# Fitting a minibinder to a tafazzin family protein

The surface this binder covers is mostly hydrophobic, formed by helices rich in phenylalanine and leucine and by neighboring loops. It belongs to a tafazzin family protein from leotiomyceta. The binder has 75 residues and three helices.

Target sequence: MAASDAPDQPSLLWRTGSSFITGATGFLCRTFLVGLNRLEVKGYDNFMRLMDEREDVNGRTKGLITVSNHTSVMDDPIMWGILPYSYHWNPNNVRWGLASHDLAFQNKFTSLFFSLGNTLPMHRLAHSPHGGLFQPTMTQAIRLLSKGPFDAPTATPASHSLRSPDLTDPFSGAHLTYSTDGHDTFPAPSAYASRRHAWVHIFPEGRVHQKEDKTMRYFKWGVSRLILESEPAPDLVPIFIEGFDSVMHESRGFPRPIPRANKDICVTFGDKIDTGDAFRDLRDRWAALKQQAIKRGAESDELGVVSDEQLMHGAEAVSLRKECTMRVREAVLAVRRSRGWPDEDPKCGLIETWAMEGTGEGKMADGSYTKDT

Starting binder: GKKEEDEMNEKILEINKSQLEAAIEALKKGPTPEAIGMALFAIFNTSLFFIFFDDADAPKLDEELIDLLDELLSL

In silico complex, binder last:
């Protein structure tokens, strides 16, 4: 194969299982969201026009990033119940999510479920030494947004091999996997041409936050890598969600696993942002830094892999990521403002503002459970 | 509270186990579309149980269900 040894798409069995998982999940989420609650969706027509334009993978020219605040453990997948039932049966048109390695991928059942459900395992530094901005799953996410296919990423920064002889697609027998820590094995969806220019959803707050005034936490920098490093530049759609905190409120009683119905829920889509235009200045600065690192022999041209110390931790690279992230946060704030919420204290976007947030012995200062951070 | 939650989880686990066992038996007779559908349905329901189950008491339940999954996938 000219671009890789991988087939164009996963096996028929994998695609059938994935369609079932995403379709059944979507059915439950839409039936619950639309059927059992008072739902309002703002900007729906424009978003659906975008989804319709993206239906054929071969017609796509760029990836899509959606970003939102995060108010409930069930925001994803329930929020996607706004999509028509038919959209959930084709995994090529379903969002890719990032979920906690230690919580969502804790056993073979959940690992299979989330992998079939377009979900990638993220390590978080609070729970794993394999976390951080440059972990292998970030490479997968960047490559999914980009013009693929790509070889599987390395398992760790120190690894130069993209494959283990023990790694297989559990349904096809092909070696289309990657490792997040050098020991685990997960499907590598960026290896398939059918997964190029994908849709990735991010909760950049990095945890659930249930304040009644809908104050947002600072945004973590992962979203900046998706915007700066993806090729071509992806589209960005900011989203503000309300009411999902009532569906899975942290103080809910028995039975705790059951989402609560009869709630006022609003999902608001902002306008699509062409990051190739709106973030051109930042993308140009990143490209210059990367070219300088390549010229020094300190970096390869491998998409989504960053190993040069100046690109990882240098003052200009860090400044770029902070600026990019803040611009994304401002886009979400504009959607929040359109809902009539008062302007936030500008310091809410700063990490130090949240330094006194509860440490979490099962509960956060806001009453949520400590499953994030 | 906790005791009522544990009793509900035991009932759900029993249902999930029964569904997995039925899917295994169907697949032993052949990988028909119906048997594959039973397997996917059992995997879906059991995965939903684990997604909502966030207490440390689940490790024993996970091992039994994981053993059934391993058998199911081996067919």

All structures here, and all verdicts on whether a mutation strengthens, weakens or preserves binding, are computed rather than measured. Each design is compared with the baseline, meaning the best design so far.

## Asparagine in place of Glu14

Problem: Glu14, in binder helix 1, makes no steady contact with the target. What does a shorter, neutral asparagine do?

Solution: The design ranks about level with the baseline, which stays. Asn14 also lacks a steady partner, so the charge here probably matters little.

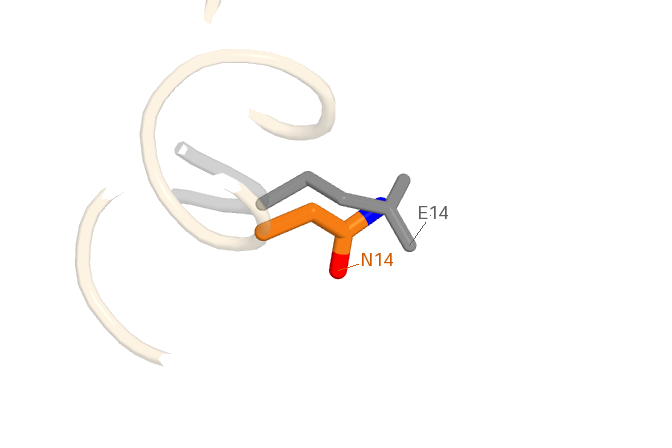
Asparagine (orange) in place of Glu14 (gray), with no target residue (blue in other close-ups) near enough to draw. These views use one predicted model apiece and draw its polar contacts as dashes; only those that persist from model to model count as bonds in the text.

## Tyrosine in place of Asp70

Problem: Asp70, in binder helix 3, forms a salt bridge with target Lys108. How does tyrosine compare?

Solution: Predicted affinity falls sharply, so Asp70 stays. The model cannot place this binder with confidence, probably because a bulky, neutral ring cannot reproduce the charge pairing.

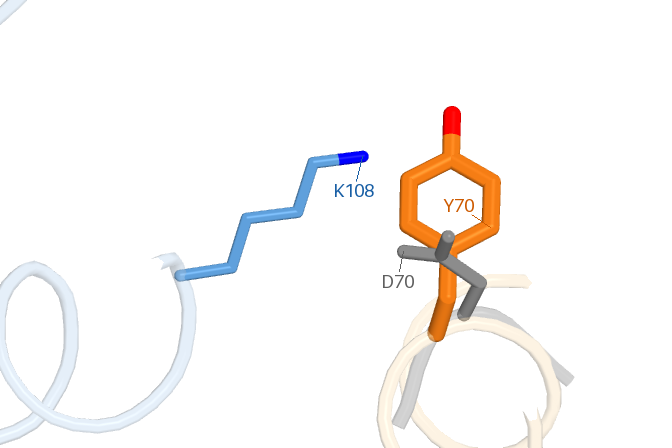
Tyrosine in place of Asp70, overlaid on the baseline pose beside target Lys108.

## Isoleucine in place of Leu69

Problem: Leu69, in binder helix 3, rests against target Lys108 and Phe109. Does switching to its isomer matter?

Solution: The design ranks far lower and is set aside. Its position on the target is uncertain. Isoleucine branches closer to the backbone, which may spoil a close fit.

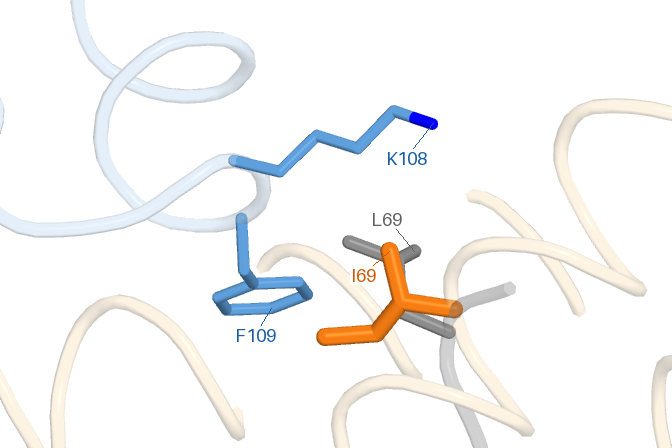
Isoleucine in place of Leu69, with target Lys108 and Phe109.

## Lysine in place of Leu73

Problem: Leu73, in binder helix 3, has no consistent target partner. What happens with lysine there?

Solution: By the model, binding becomes much less likely, and leucine stays. No reliable pose emerges, and the baseline's contacts do not explain the drop. A positive charge may be unwelcome near this greasy surface and target Lys108.

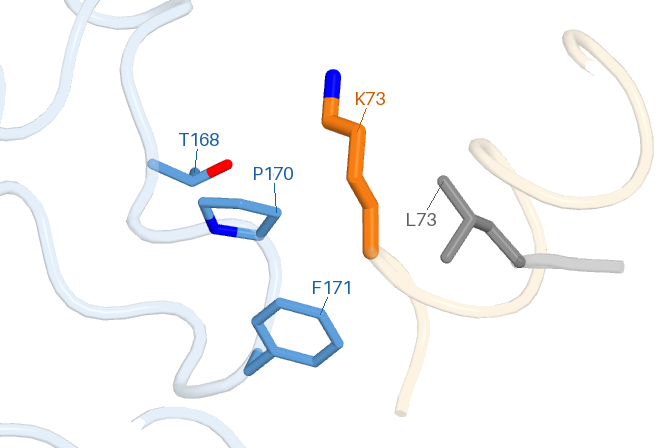
Lysine in place of Leu73, overlaid on the baseline pose with target Thr168, Pro170 and Phe171.

## Valine in place of Glu5

Problem: Glu5, in binder helix 1, lies against target Phe254. How does a small hydrophobic valine fare?

Solution: Predicted affinity is essentially unchanged, and the baseline keeps Glu5. Valine touches the same ring, suggesting that this contact tolerates quite different side chains.

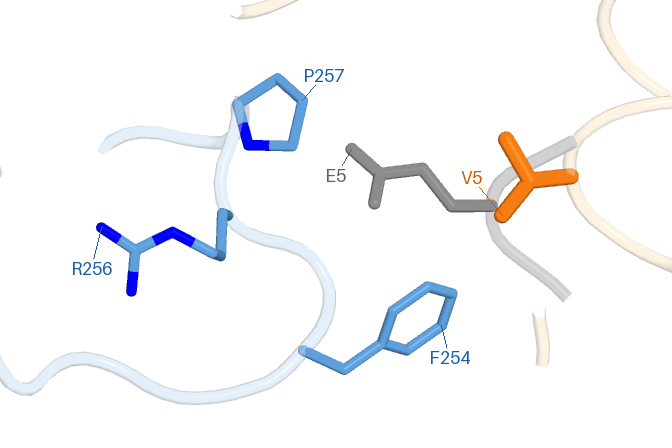
Valine in place of Glu5, with target Phe254, Arg256 and Pro257.

## Alanine in place of Leu69

Problem: Binder Leu69 contacts target Lys108 and Phe109. What follows from trimming it to alanine, a good helix former?

Solution: The design is far inferior by the score, so Leu69 remains. The model finds no convincing placement. Since isoleucine also fares badly, the site seems to need both leucine's reach and its shape.

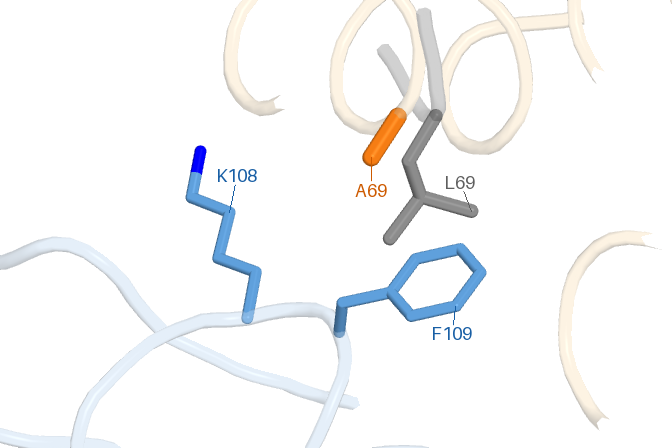
Alanine in place of Leu69, with target Lys108 and Phe109.

## Phenylalanine in place of Ile51

Problem: Ile51, in binder helix 2, nestles against target Phe113 and Phe114. What does another aromatic ring do here?

Solution: This design is predicted to bind much more weakly and is dropped. Its docking is uncertain. The larger, rigid ring may not fit the space that isoleucine fills.

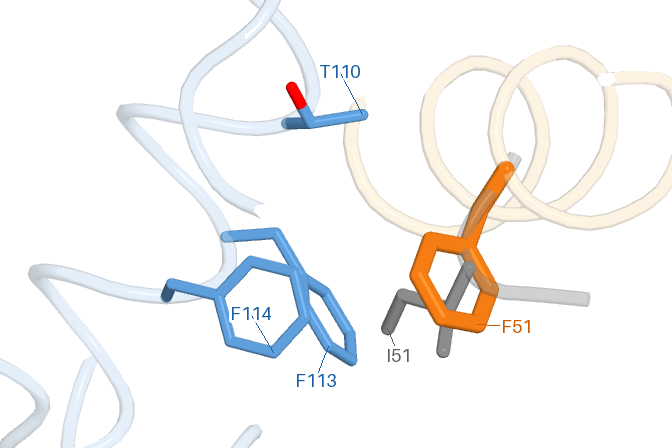
Phenylalanine in place of Ile51, with target Thr110, Phe113 and Phe114.

## Phenylalanine in place of Leu40

Problem: Leu40, in binder helix 2, covers target Gly17 and Phe20. How does phenylalanine fare at this spot?

Solution: It ranks higher and becomes the baseline. Phe40 keeps both partners, while binder Leu48 loses touch with target Phe113. Glycine has no side chain, so it probably leaves a hollow that the broad ring fills better.

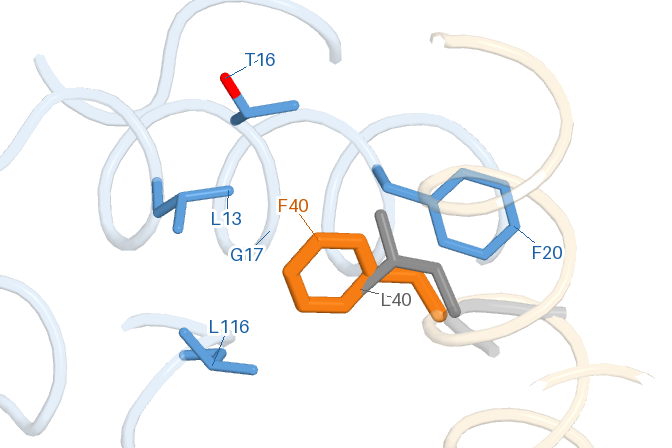
Phenylalanine in place of Leu40, with target Leu13, Thr16, Gly17, Phe20 and Leu116.

## Glutamine in place of Asp62

Problem: Asp62, in binder helix 3, has no lasting target contact. Does neutral glutamine change anything?

Solution: Predicted affinity rises, and the mutation is carried forward. Gln62 makes no steady contact either, but binder Leu48 regains target Phe113 and binder Phe52 reaches target Pro257. The effect looks indirect, perhaps because glutamine suits a helix better than aspartate.

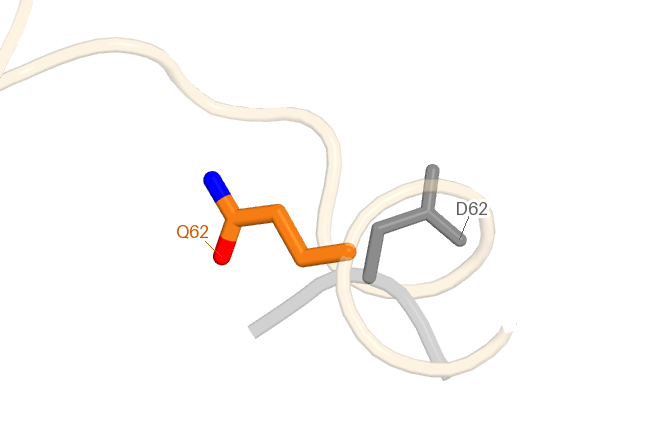
Glutamine in place of Asp62, with no target residue close enough to show.

## Leucine in place of Phe44

Problem: Phe44, in binder helix 2, sits among target Phe20, Ile21, Ala24, Leu28 and Phe113. What happens with leucine, smaller but still hydrophobic?

Solution: The design ranks far below the baseline, so Phe44 stays. No dependable pose is found. Leucine probably cannot span this pocket between target helices as the ring does.

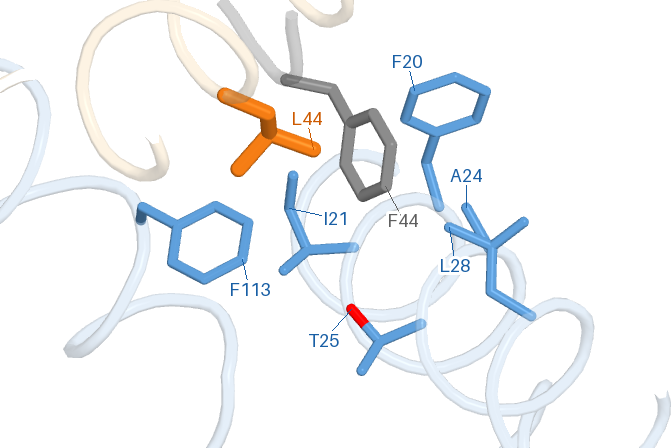
Leucine in place of Phe44, overlaid on the baseline pose with target Phe20, Ile21, Ala24, Leu28 and Phe113.

## Methionine in place of Phe41

Problem: In the current baseline, Phe41 of binder helix 2 leans on target Phe20. How does flexible methionine compare?

Solution: The model predicts much weaker binding, and the mutation is discarded. The binder's placement becomes doubtful. A flexible chain may be a poor substitute for contact between two rings.

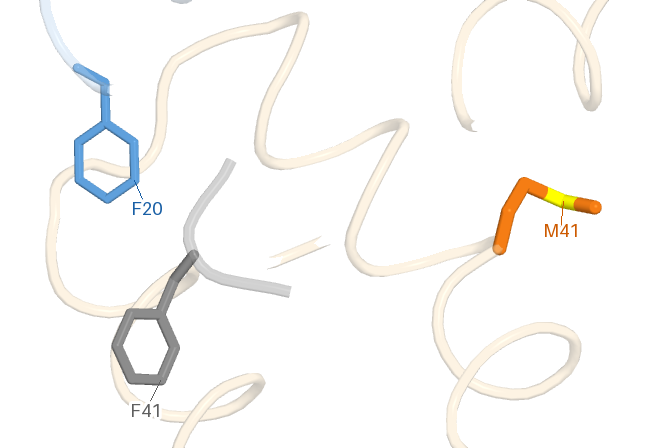
Methionine in place of Phe41, overlaid on the baseline pose beside target Phe20.

## Isoleucine in place of Phe52

Problem: Phe52, at the end of binder helix 2, touches Met74 and Pro257 in the target's loops. What does isoleucine do there?

Solution: Predicted affinity falls steeply, so Phe52 is retained. The model cannot settle on a pose. Isoleucine likely lacks the reach and flat face that suit methionine and proline neighbors.

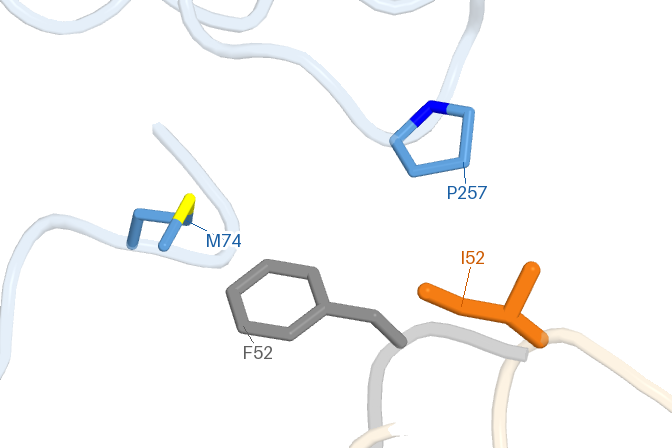
Isoleucine in place of Phe52, overlaid on the baseline pose with target Met74 and Pro257.

## Asparagine in place of Phe44

Problem: Binder Phe44 meets target Phe20, Ile21, Ala24, Leu28 and Phe113. How does a small polar amide fare among them?

Solution: It is far inferior by the score, and the baseline stands. Asn44 keeps only target Phe20 and Ile21, and binder Ile66 loses contact with target Lys108. Together with the leucine result, this suggests that the pocket needs a large hydrophobic ring.

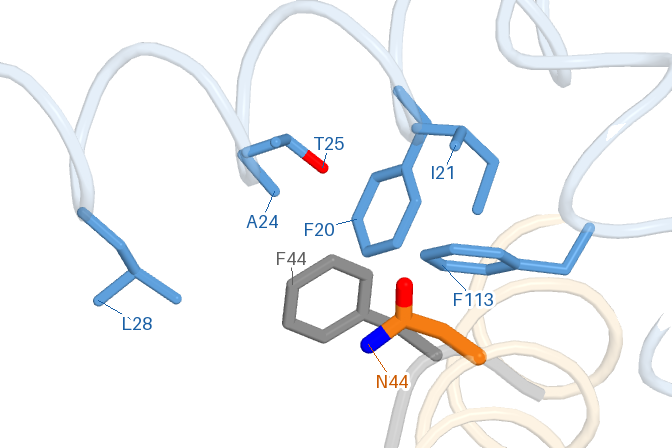
Asparagine in place of Phe44, with target Phe20, Ile21, Ala24, Leu28 and Phe113.

## Phenylalanine in place of Thr46

Problem: Thr46, in binder helix 2, sits against target Phe109. What comes of putting phenylalanine there?

Solution: The design is much less likely to bind, by the model, so threonine stays. Its pose is unreliable. The added bulk may take up room that target Phe109 needs.

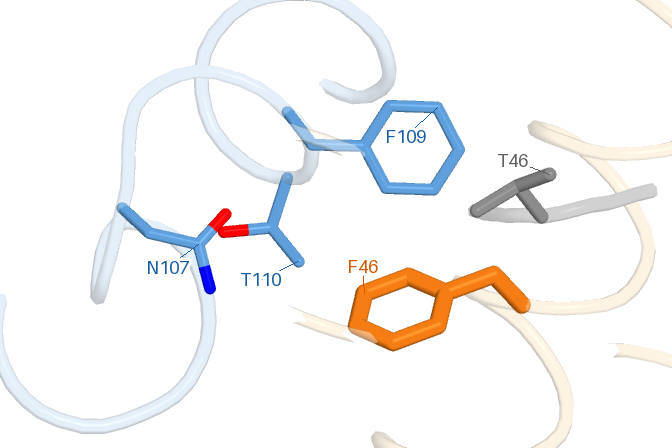
Phenylalanine in place of Thr46, with target Asn107, Phe109 and Thr110.

## Glutamate in place of Ile66

Problem: Ile66, in binder helix 3, presses against target Lys108 and Phe109. What happens when it becomes a charged glutamate?

Solution: The design is predicted to bind more tightly and becomes the baseline. Glu66 keeps both contacts and adds a hydrogen bond to the backbone of target Lys108, while binder Ser47 now also nestles against target Phe109. Glutamate's carbon stem probably preserves the packing as its tip supplies a polar anchor.

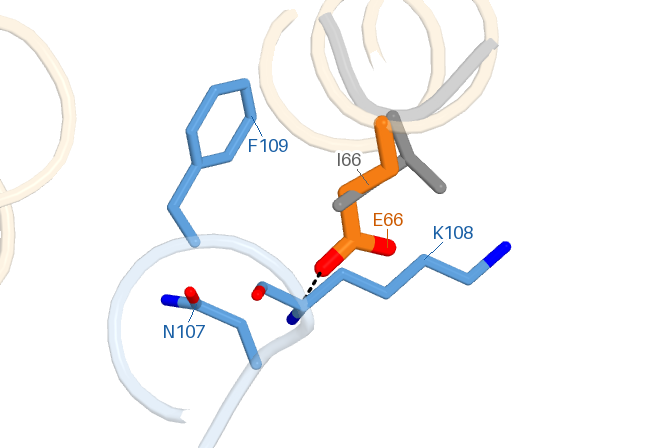
Glutamate in place of Ile66, with target Asn107, Lys108 and Phe109.

## Tryptophan in place of Thr46

Problem: Binder Thr46 still touches target Phe109. How does tryptophan's double ring fare?

Solution: It ranks far lower and is not kept. Trp46 does contact target Phe109, but binder Ser47 loses its packing against that residue, and binder Leu48 loses target Phe113. As with phenylalanine here, excess bulk seems to disturb the fit.

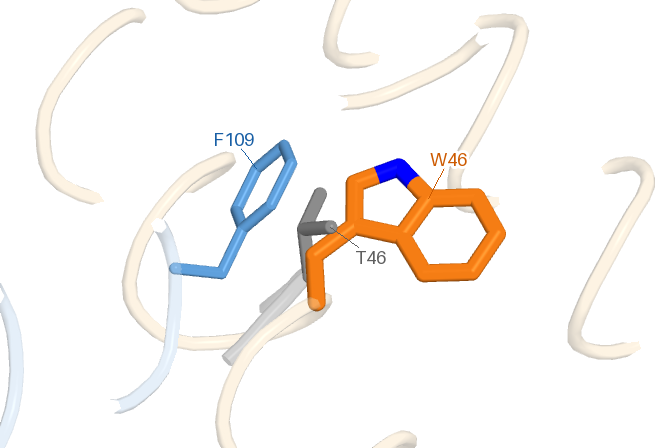
Tryptophan in place of Thr46, with target Phe109.

## What this target wants from a binder

The best design overall carries phenylalanine in place of Leu40, glutamine in place of Asp62 and glutamate in place of Ile66. It ranks far higher than the start, and its interface is predicted with confidence.

Final binder: GKKEEDEMNEKILEINKSQLEAAIEALKKGPTPEAIGMAFFAIFNTSLFFIFFDDADAPKLQEELEDLLDELLSL

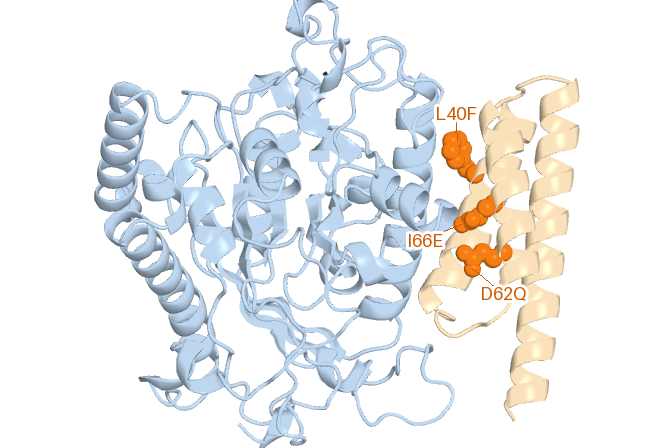
The final complex, with the target pale blue, the binder pale orange and side chains that differ from the start as orange spheres.

Along binder helix 2, the predictions favor phenylalanine at positions 40, 41, 44 and 52. The first three gather around target Phe20, with Phe44 also reaching target Phe113, while Phe52 meets the target's loops. Rings do not suit every position: the model prefers compact threonine at 46, beside target Phe109, and isoleucine at 51.

Along binder helix 3, the predictions favor surrounding target Lys108 with glutamate at 66 for a backbone hydrogen bond, leucine at 69 for close packing and aspartate at 70 for a salt bridge. They also prefer glutamine at 62 and leucine at 73, which touches target Leu112 in the final complex. The mutations tried in helix 1 make little difference.

By these predictions, a binder should avoid bulky rings at 46 and 51, smaller side chains at 41, 44 and 52, a reshaped or shortened residue at 69, loss of the acid at 70 and a positive charge at 73.